Biochemist: An arginine sits on a helix of this NADAR family protein from Oscillatoria sp. FACHB-1406, beside a patch of hydrophobic side chains. What does a nanobody need to fit there?

The target sequence is MNIKNASIVDKVELYFYKQFTFFVDYTSPFSQWYIVPFTLNGITYNCAEQFMMYQKALLFGDLQTAKKIIAAKHPQQHQELGRMVQNFDSTIWSQYCQQIVYRGNKEKFSQHEHLLDLLLKTRGTLLVEAYRHDRKWSVGLDRNDPKIFDISQWPGKNWMGLILTKLREDLM

The starting nanobody is QVQLVESGGGLVQVGGSLRLSCVVSGSTVNALWMGWYRQAPGKRREMVADIIPFGVTEYAGSVKGRFTISRDNAKKTSYLQMNNVKPEDTGVYYCRLDFFGDYWGQGTQVTVSS

Structure prediction before any mutation:
Amino acid sequence: MNIKNASIVDKVELYFYKQFTFFVDYTSPFSQWYIVPFTLNGITYNCAEQFMMYQKALLFGDLQTAKKIIAAKHPQQHQELGRMVQNFDSTIWSQYCQQIVYRGNKEKFSQHEHLLDLLLKTRGTLLVEAYRHDRKWSVGLDRNDPKIFDISQWPGKNWMGLILTKLREDLM
Amino acid sequence: QVQLVESGGGLVQVGGSLRLSCVVSGSTVNALWMGWYRQAPGKRREMVADIIPFGVTEYAGSVKGRFTISRDNAKKTSYLQMNNVKPEDTGVYYCRLDFFGDYWGQGTQVTVSS
């Protein structure tokens, strides 16, 4: 079977941007862990992380874990439950995870005028998640690392920042 | 370029059945969500059904038990089987693909007559 990967890297011109909007942790509206309710198809999620982990559980048919994720209140619990999803296949997950994160954030930002305004006010900048311990979703650097201002020195892919940057452009 | 083409719409009697098809053509995409929406005259477009590759489905309450969504990933096709149709099901039915944004078909008319 010929597996084709969709990647956010191909949808955002990374070196076009000369200015950055950084976010670090759950206190930022741009974080997956920011608590704000949004609804899709009759289900209300309390943060983008809950949506992401619920969709992961559904993707692999783990309905028991999916129920636990919806019942859990805190993003740390959502993440921990996501690690317990049965029948996990990293190849399949890699095909869909960026789409899932994009969709959750589309609903989150579209359903809250204040959040949408904050996102649109970042116009002209590249959004950047500064987290040392994640080289896929984040840049793999602390916010205070001077390398954070030089894209060529980022150890991480910044998928989260790229997704939010593309979403901003799509919602303008 | 991604294109969605609906077929199978038309006139159907109350209580009858109709099967809609949506074929995705153009660029190869591996979209997670495929779905069907509908729009009655003077109303907003509403979700009817949604499906992911491993068969998990969601339905609007108004169609549960009557409509069935399915997909054939190899053919890049989704289907909406409409059974026991009601006058309220009349409208334009749109195929939707969620792939870093929304892609829509042109729509196919379904008219339920008594």

Structural biologist: Structures and outcomes here are computed, not measured, and reflect how a prediction model judges each variant's interface. Numbering runs sequentially along each chain, without an antibody scheme.

That arginine is target Arg103. In the binder's CDR3 loop, Asp98 pairs with it and Asp102 with target Lys106. CDR1 lies against target Tyr96 and Gln99, while CDR2 covers target Leu58 and Leu59.

Biochemist: The first candidate carries T28D, P53V and E58F. What happens?

Structural biologist: Binder Thr28 has no steady partner, Pro53 rests on target Tyr96, and Glu58 grazes target Asn41 and Ile43. The combination is predicted to be advantageous and becomes the incumbent, the design to build on. Val53 keeps the Tyr96 contact, Asp28 brushes target Lys4 and Asn5, and Phe58 lies against target Asn41 and Leu58. The ring may bury more surface, but its contribution isn't isolated.

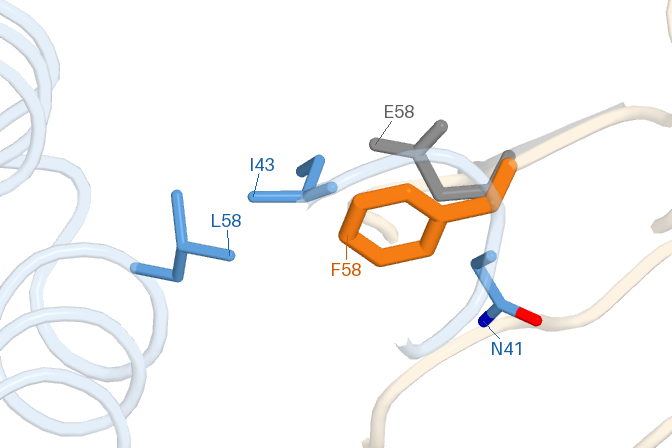
E58F near target Asn41, Ile43 and Leu58, with the old side chain gray, the new one orange and target residues blue. Here and below, any dashes link polar atoms that lie close in one sampled model; a bond that most other predictions lack is treated as absent in the text.

Biochemist: What about F54V?

Structural biologist: Phe54, in CDR2, touches target Leu59 and Ile92. With valine, the nanobody is more likely to bind, by the model, so this change carries forward. Val54 keeps only Leu59. A compact hydrophobic group may sit more comfortably here, though the contacts alone don't explain the gain.

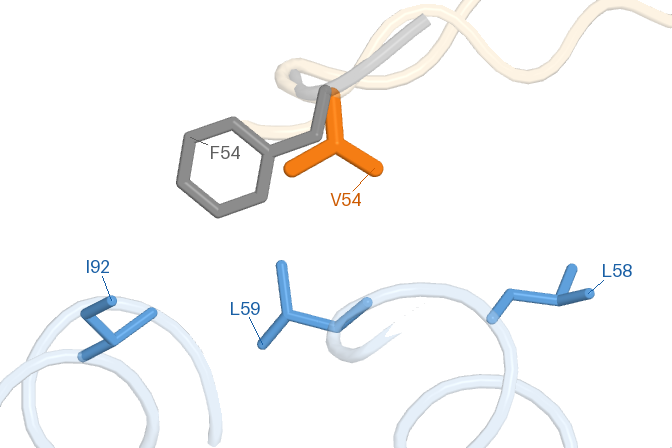
F54V beside target Leu58, Leu59 and Ile92.

Biochemist: And F58L, F100Y and G101E together?

Structural biologist: Binder Phe58 contacts target Asn41. In CDR3, Phe100 nestles among target Ala6, Ile8, Lys11, Gln98, Gln99 and Tyr102, with a backbone hydrogen bond to Lys166, while Gly101 skims target Tyr102 and Asp170. The set is predicted to be severely damaging.

The pose shifts. The new leucine has no steady contact, Glu101 barely reaches target Lys106, and Tyr100 hydrogen-bonds to the target backbone at Asn5 and Ala6, losing Lys11, Gln98 and Lys166. Its hydroxyl may pull the loop out of place, although the other changes could contribute.

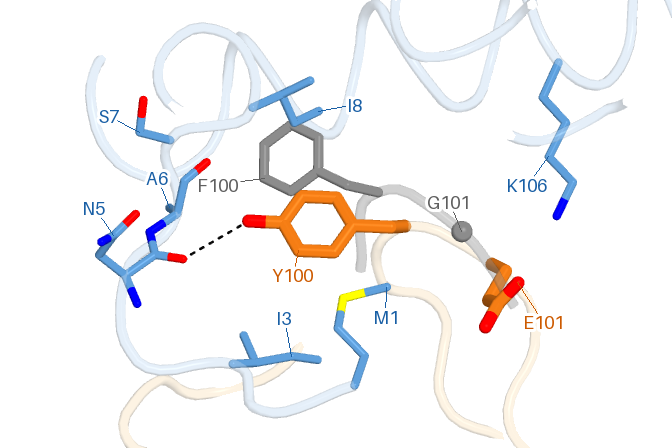
F100Y and G101E with target Asn5, Ala6, Ile8 and Lys106.

Biochemist: How does L32Y fare?

Structural biologist: Leu32, in CDR1, sits against target Tyr96 and Ile100 and makes a backbone hydrogen bond to Gln99. By the model, this candidate is far less likely to bind. No reliable pose emerges, so I can only infer that the larger ring fits poorly among its present neighbours.

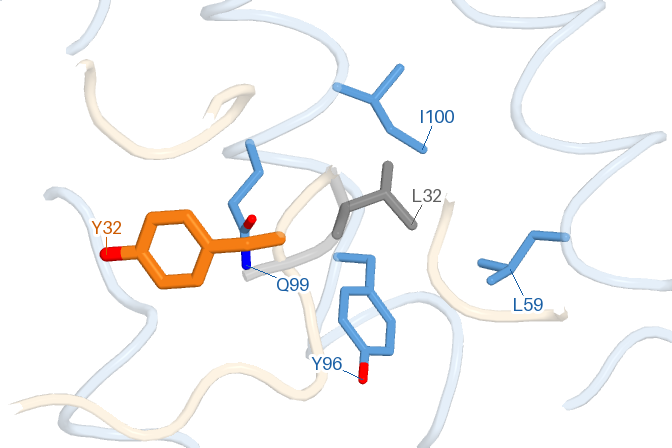
L32Y laid onto the incumbent's pose, near target Tyr96, Gln99 and Ile100.

Biochemist: What do V29Y, R96S and F99V do?

Structural biologist: Binder Val29 has no stable partner, Arg96 sits near the like charges of target Arg103 and Lys106, and Phe99 covers target Ala6 and Gln99. The candidate is predicted to be damaging, so the incumbent stays. Tyr29 gains target Ile3 and Ala6, Ser96 makes no steady contact, and binder Asp50 gains a salt bridge to Arg103. Val99, however, only grazes its partners, and that lost packing may outweigh the gains.

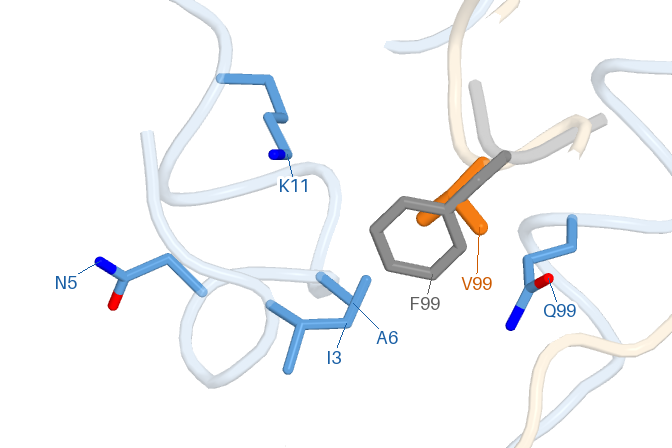
F99V near target Ala6 and Gln99.

Biochemist: Suppose the changes are D50S, D98N and F100Q?

Structural biologist: Asp50, in CDR2, hydrogen-bonds to target Asn41. Binder Asp98 forms salt bridges with target Arg103 and Lys106, and Phe100 fills its pocket. The trio is predicted to be highly damaging, and the model cannot place the nanobody with confidence. Removing two negative charges and an aromatic ring plausibly costs both attraction and packing.

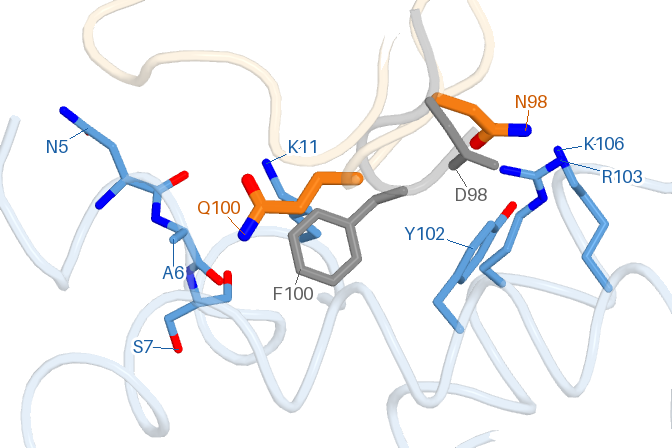
F100Q and D98N laid onto the incumbent's pose, near target Ala6, Tyr102, Arg103 and Lys106.

Biochemist: And D50S with I52R?

Structural biologist: Binder Asp50 bonds to target Asn41, and Ile52 leans on target Leu58. This pair is much less likely to bind, by the model, and its pose is uncertain. Arginine may be unwelcome because it puts positive charge on a hydrophobic contact near target Arg103, though losing the aspartate could matter too.

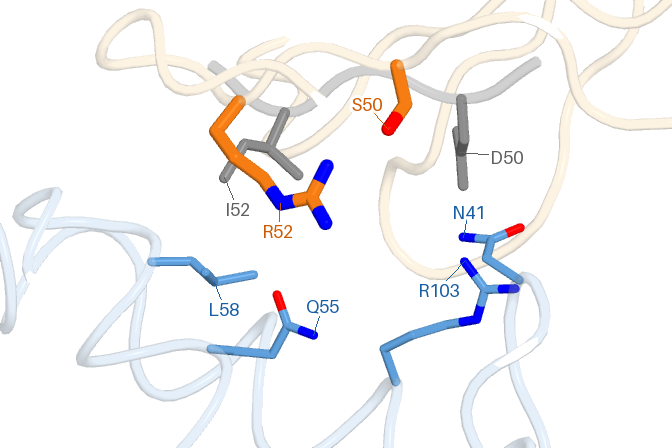
I52R and D50S with target Asn41, Gln55, Leu58 and Arg103.

Biochemist: What comes of N30T, V53I and G101L?

Structural biologist: Asn30, in CDR1, touches and hydrogen-bonds to target Tyr96, and has a backbone bond to Gln99. Binder Val53 also meets Tyr96, while Gly101 lightly touches target Tyr102 and Asp170. Together the changes are predicted to be very damaging. Without a trustworthy pose the cause is unclear, but added branching and bulk could distort the loops.

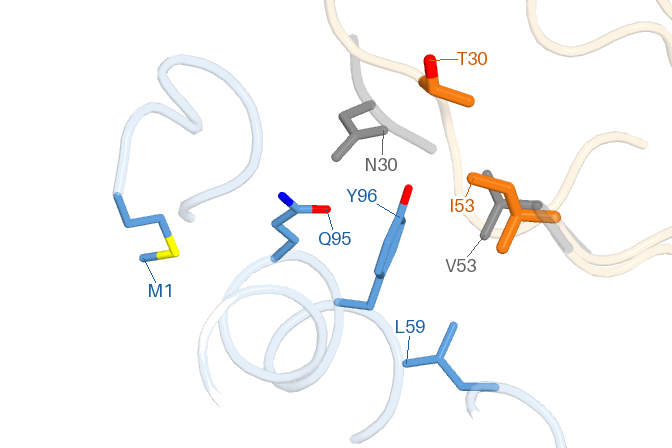
N30T and V53I near target Leu59, Gln95 and Tyr96.

Biochemist: How about N30P?

Structural biologist: That replaces the same asparagine, bonded to target Tyr96 and Gln99. The model finds the result far less likely to bind. Pro30 rests against Gln99 without those bonds, binder Leu32 loses its backbone bond to Gln99, and Asp98 loses target Lys106. Proline lacks a backbone NH and restricts the chain, which probably disrupts CDR1's hydrogen bonding.

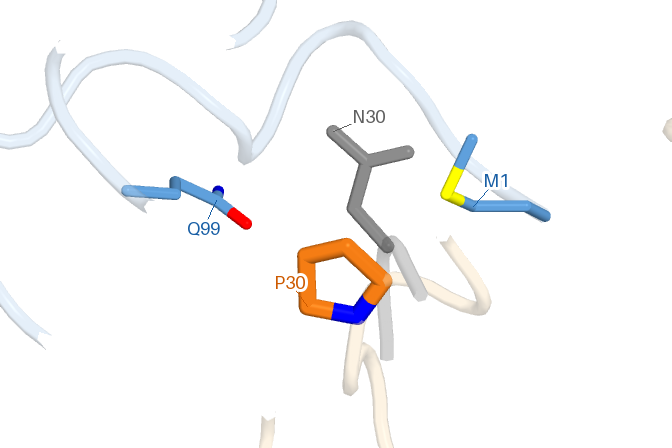
N30P near target Met1 and Gln99, with the old binder laid onto the new pose.

Biochemist: Take D50K, F99W and F100Q.

Structural biologist: Binder Asp50 engages target Asn41, and both phenylalanines contact target Ala6 and Gln99. These changes are predicted to be strongly damaging, with no dependable pose. Lysine might repel target Arg103, tryptophan might crowd the loop, and glutamine is a polar substitute for a nonpolar ring.

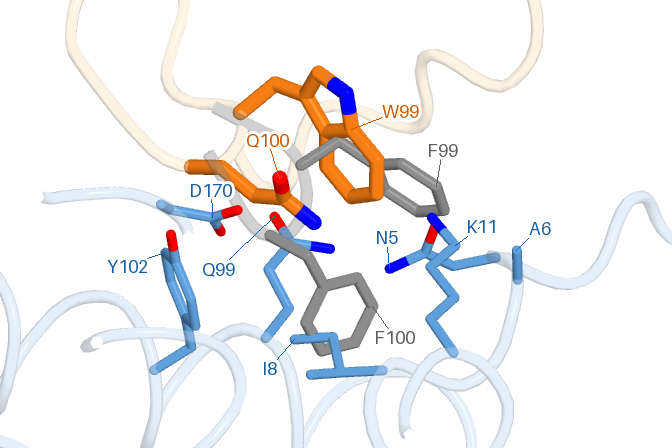
F100Q and F99W among target Ala6, Ile8, Gln99 and Tyr102.

Biochemist: What about D50N and D102Q?

Structural biologist: Binder Asp50 has its bond to target Asn41, and Asp102 its salt bridge to target Lys106. Swapping both acids for amides leaves the nanobody much less likely to bind, by the model. Its placement is unresolved. Since amides can still hydrogen-bond, the lost charge is a reasonable suspect.

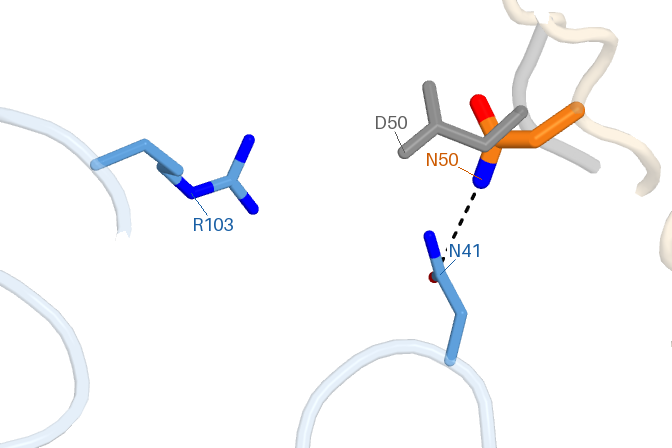
D50N beside target Asn41 and Arg103.

Biochemist: And V29T, D50E and V53M?

Structural biologist: Binder Val29 lacks a steady contact, Asp50 meets target Asn41, and Val53 meets target Tyr96. The candidate is predicted to be severely damaging, and no convincing pose appears. Charge is preserved, so side-chain length or shape may be responsible, at any of these positions.

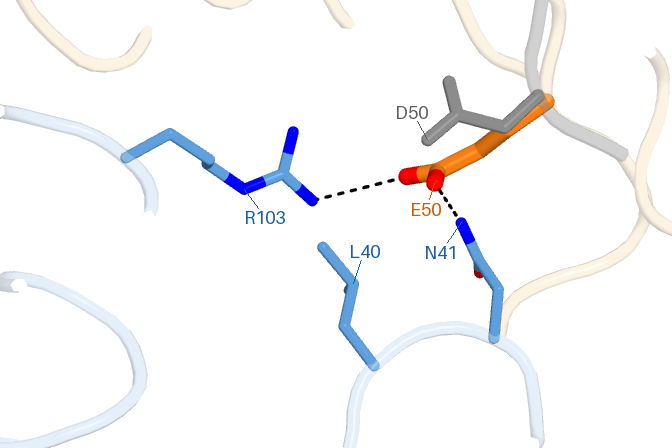
D50E with target Leu40, Asn41 and Arg103.

Biochemist: What happens with L32Y and W33Y?

Structural biologist: Binder Leu32 contacts target Tyr96, Gln99 and Ile100, and its neighbour Trp33 lies on target Phe51 and Gln55. The pair is predicted to be advantageous and becomes the incumbent.

Tyr32 keeps leucine's contacts and adds hydrogen bonds to the side chain and backbone of target Gln55. Tyr33 also bonds to Gln55 and fits against target Leu40, Phe51 and Arg103, although binder Asp98 loses its bridge to Lys106. Because L32Y alone is predicted to be very damaging, its effect depends on position 33. Trimming tryptophan to tyrosine probably makes room for both rings around Gln55.

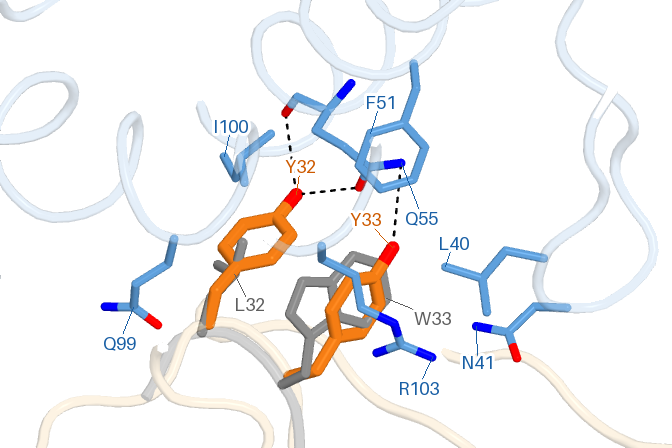
L32Y and W33Y among target Leu40, Phe51, Gln55, Ile100 and Arg103.

Biochemist: How does A31T fare?

Structural biologist: Ala31, in CDR1, only brushes target Tyr96 and Gln99. With threonine the candidate is far less likely to bind, by the model. Thr31 has no steady partner, and binder Asp98 no longer presses against target Arg103. Those contacts hardly explain so large an effect, though branching might disturb the loop.

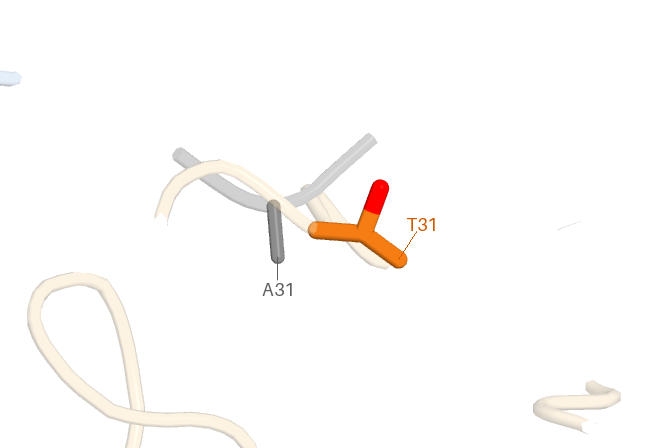
A31T, with the old binder laid onto the new pose and no target residue near enough to draw.

Biochemist: And N30T, Y32W and F100V?

Structural biologist: Binder Asn30 has its backbone bond to target Gln99, Tyr32 bonds to target Gln55, and Phe100 occupies the pocket by target Ile8 and Tyr102. The combination is predicted to be highly damaging, leaving no credible pose. Tryptophan lacks tyrosine's hydroxyl, and valine probably underfills the pocket, but the effects can't be separated.

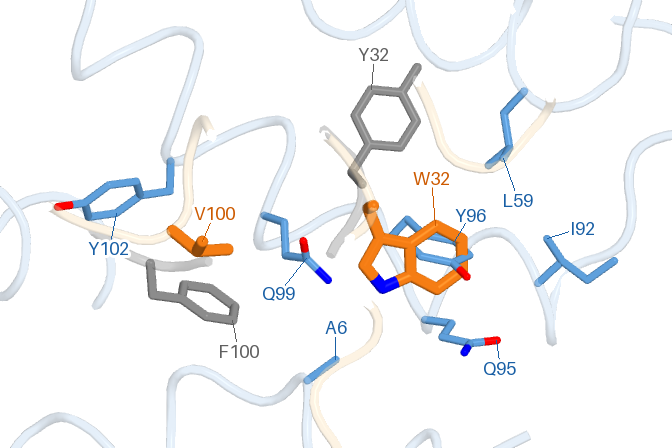
F100V and Y32W laid onto the incumbent's pose, near target Ala6, Tyr96, Gln99 and Tyr102.

Biochemist: Which design comes out best?

Structural biologist: The one carrying T28D, L32Y, W33Y, P53V, F54V and E58F. By the model, it is far more likely to bind than the start, and its interface is confidently predicted.

Its sequence is QVQLVESGGGLVQVGGSLRLSCVVSGSDVNAYYMGWYRQAPGKRREMVADIIVVGVTFYAGSVKGRFTISRDNAKKTSYLQMNNVKPEDTGVYYCRLDFFGDYWGQGTQVTVSS

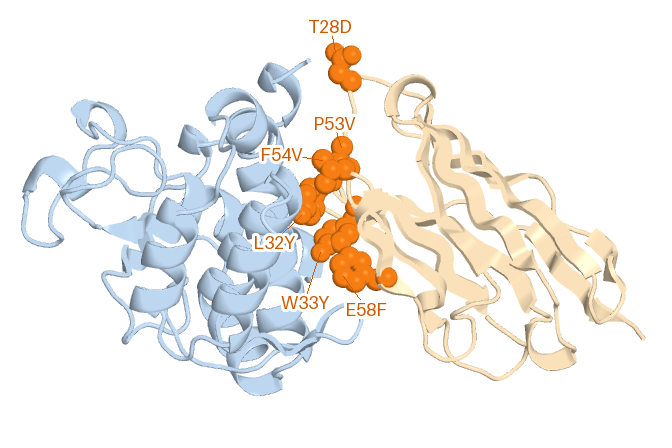
The final complex, with the target pale blue, the binder pale orange and side chains that differ from the start as orange spheres.

Biochemist: So what does this target want from a binder?

Structural biologist: The predictions favor paired tyrosines at binder positions 32 and 33, bonding to target Gln55, with Asn30 holding target Gln99 and a small alanine at 31. In CDR2, they favor hydrophobic Ile52, Val53 and Val54 over target Leu58, Tyr96 and Leu59, with Asp50 and Phe58 at target Asn41. In CDR3, they favor phenylalanines at 99 and 100 around target Ala6 and Gln99, and aspartates at 98 and 102 facing target Arg103 and Lys106.

Single changes argue against proline at 30, threonine at 31, and tyrosine at 32 while Trp33 remains. Removing the interface acids or replacing the CDR3 phenylalanines also looks unfavorable, though that evidence comes only from combined changes.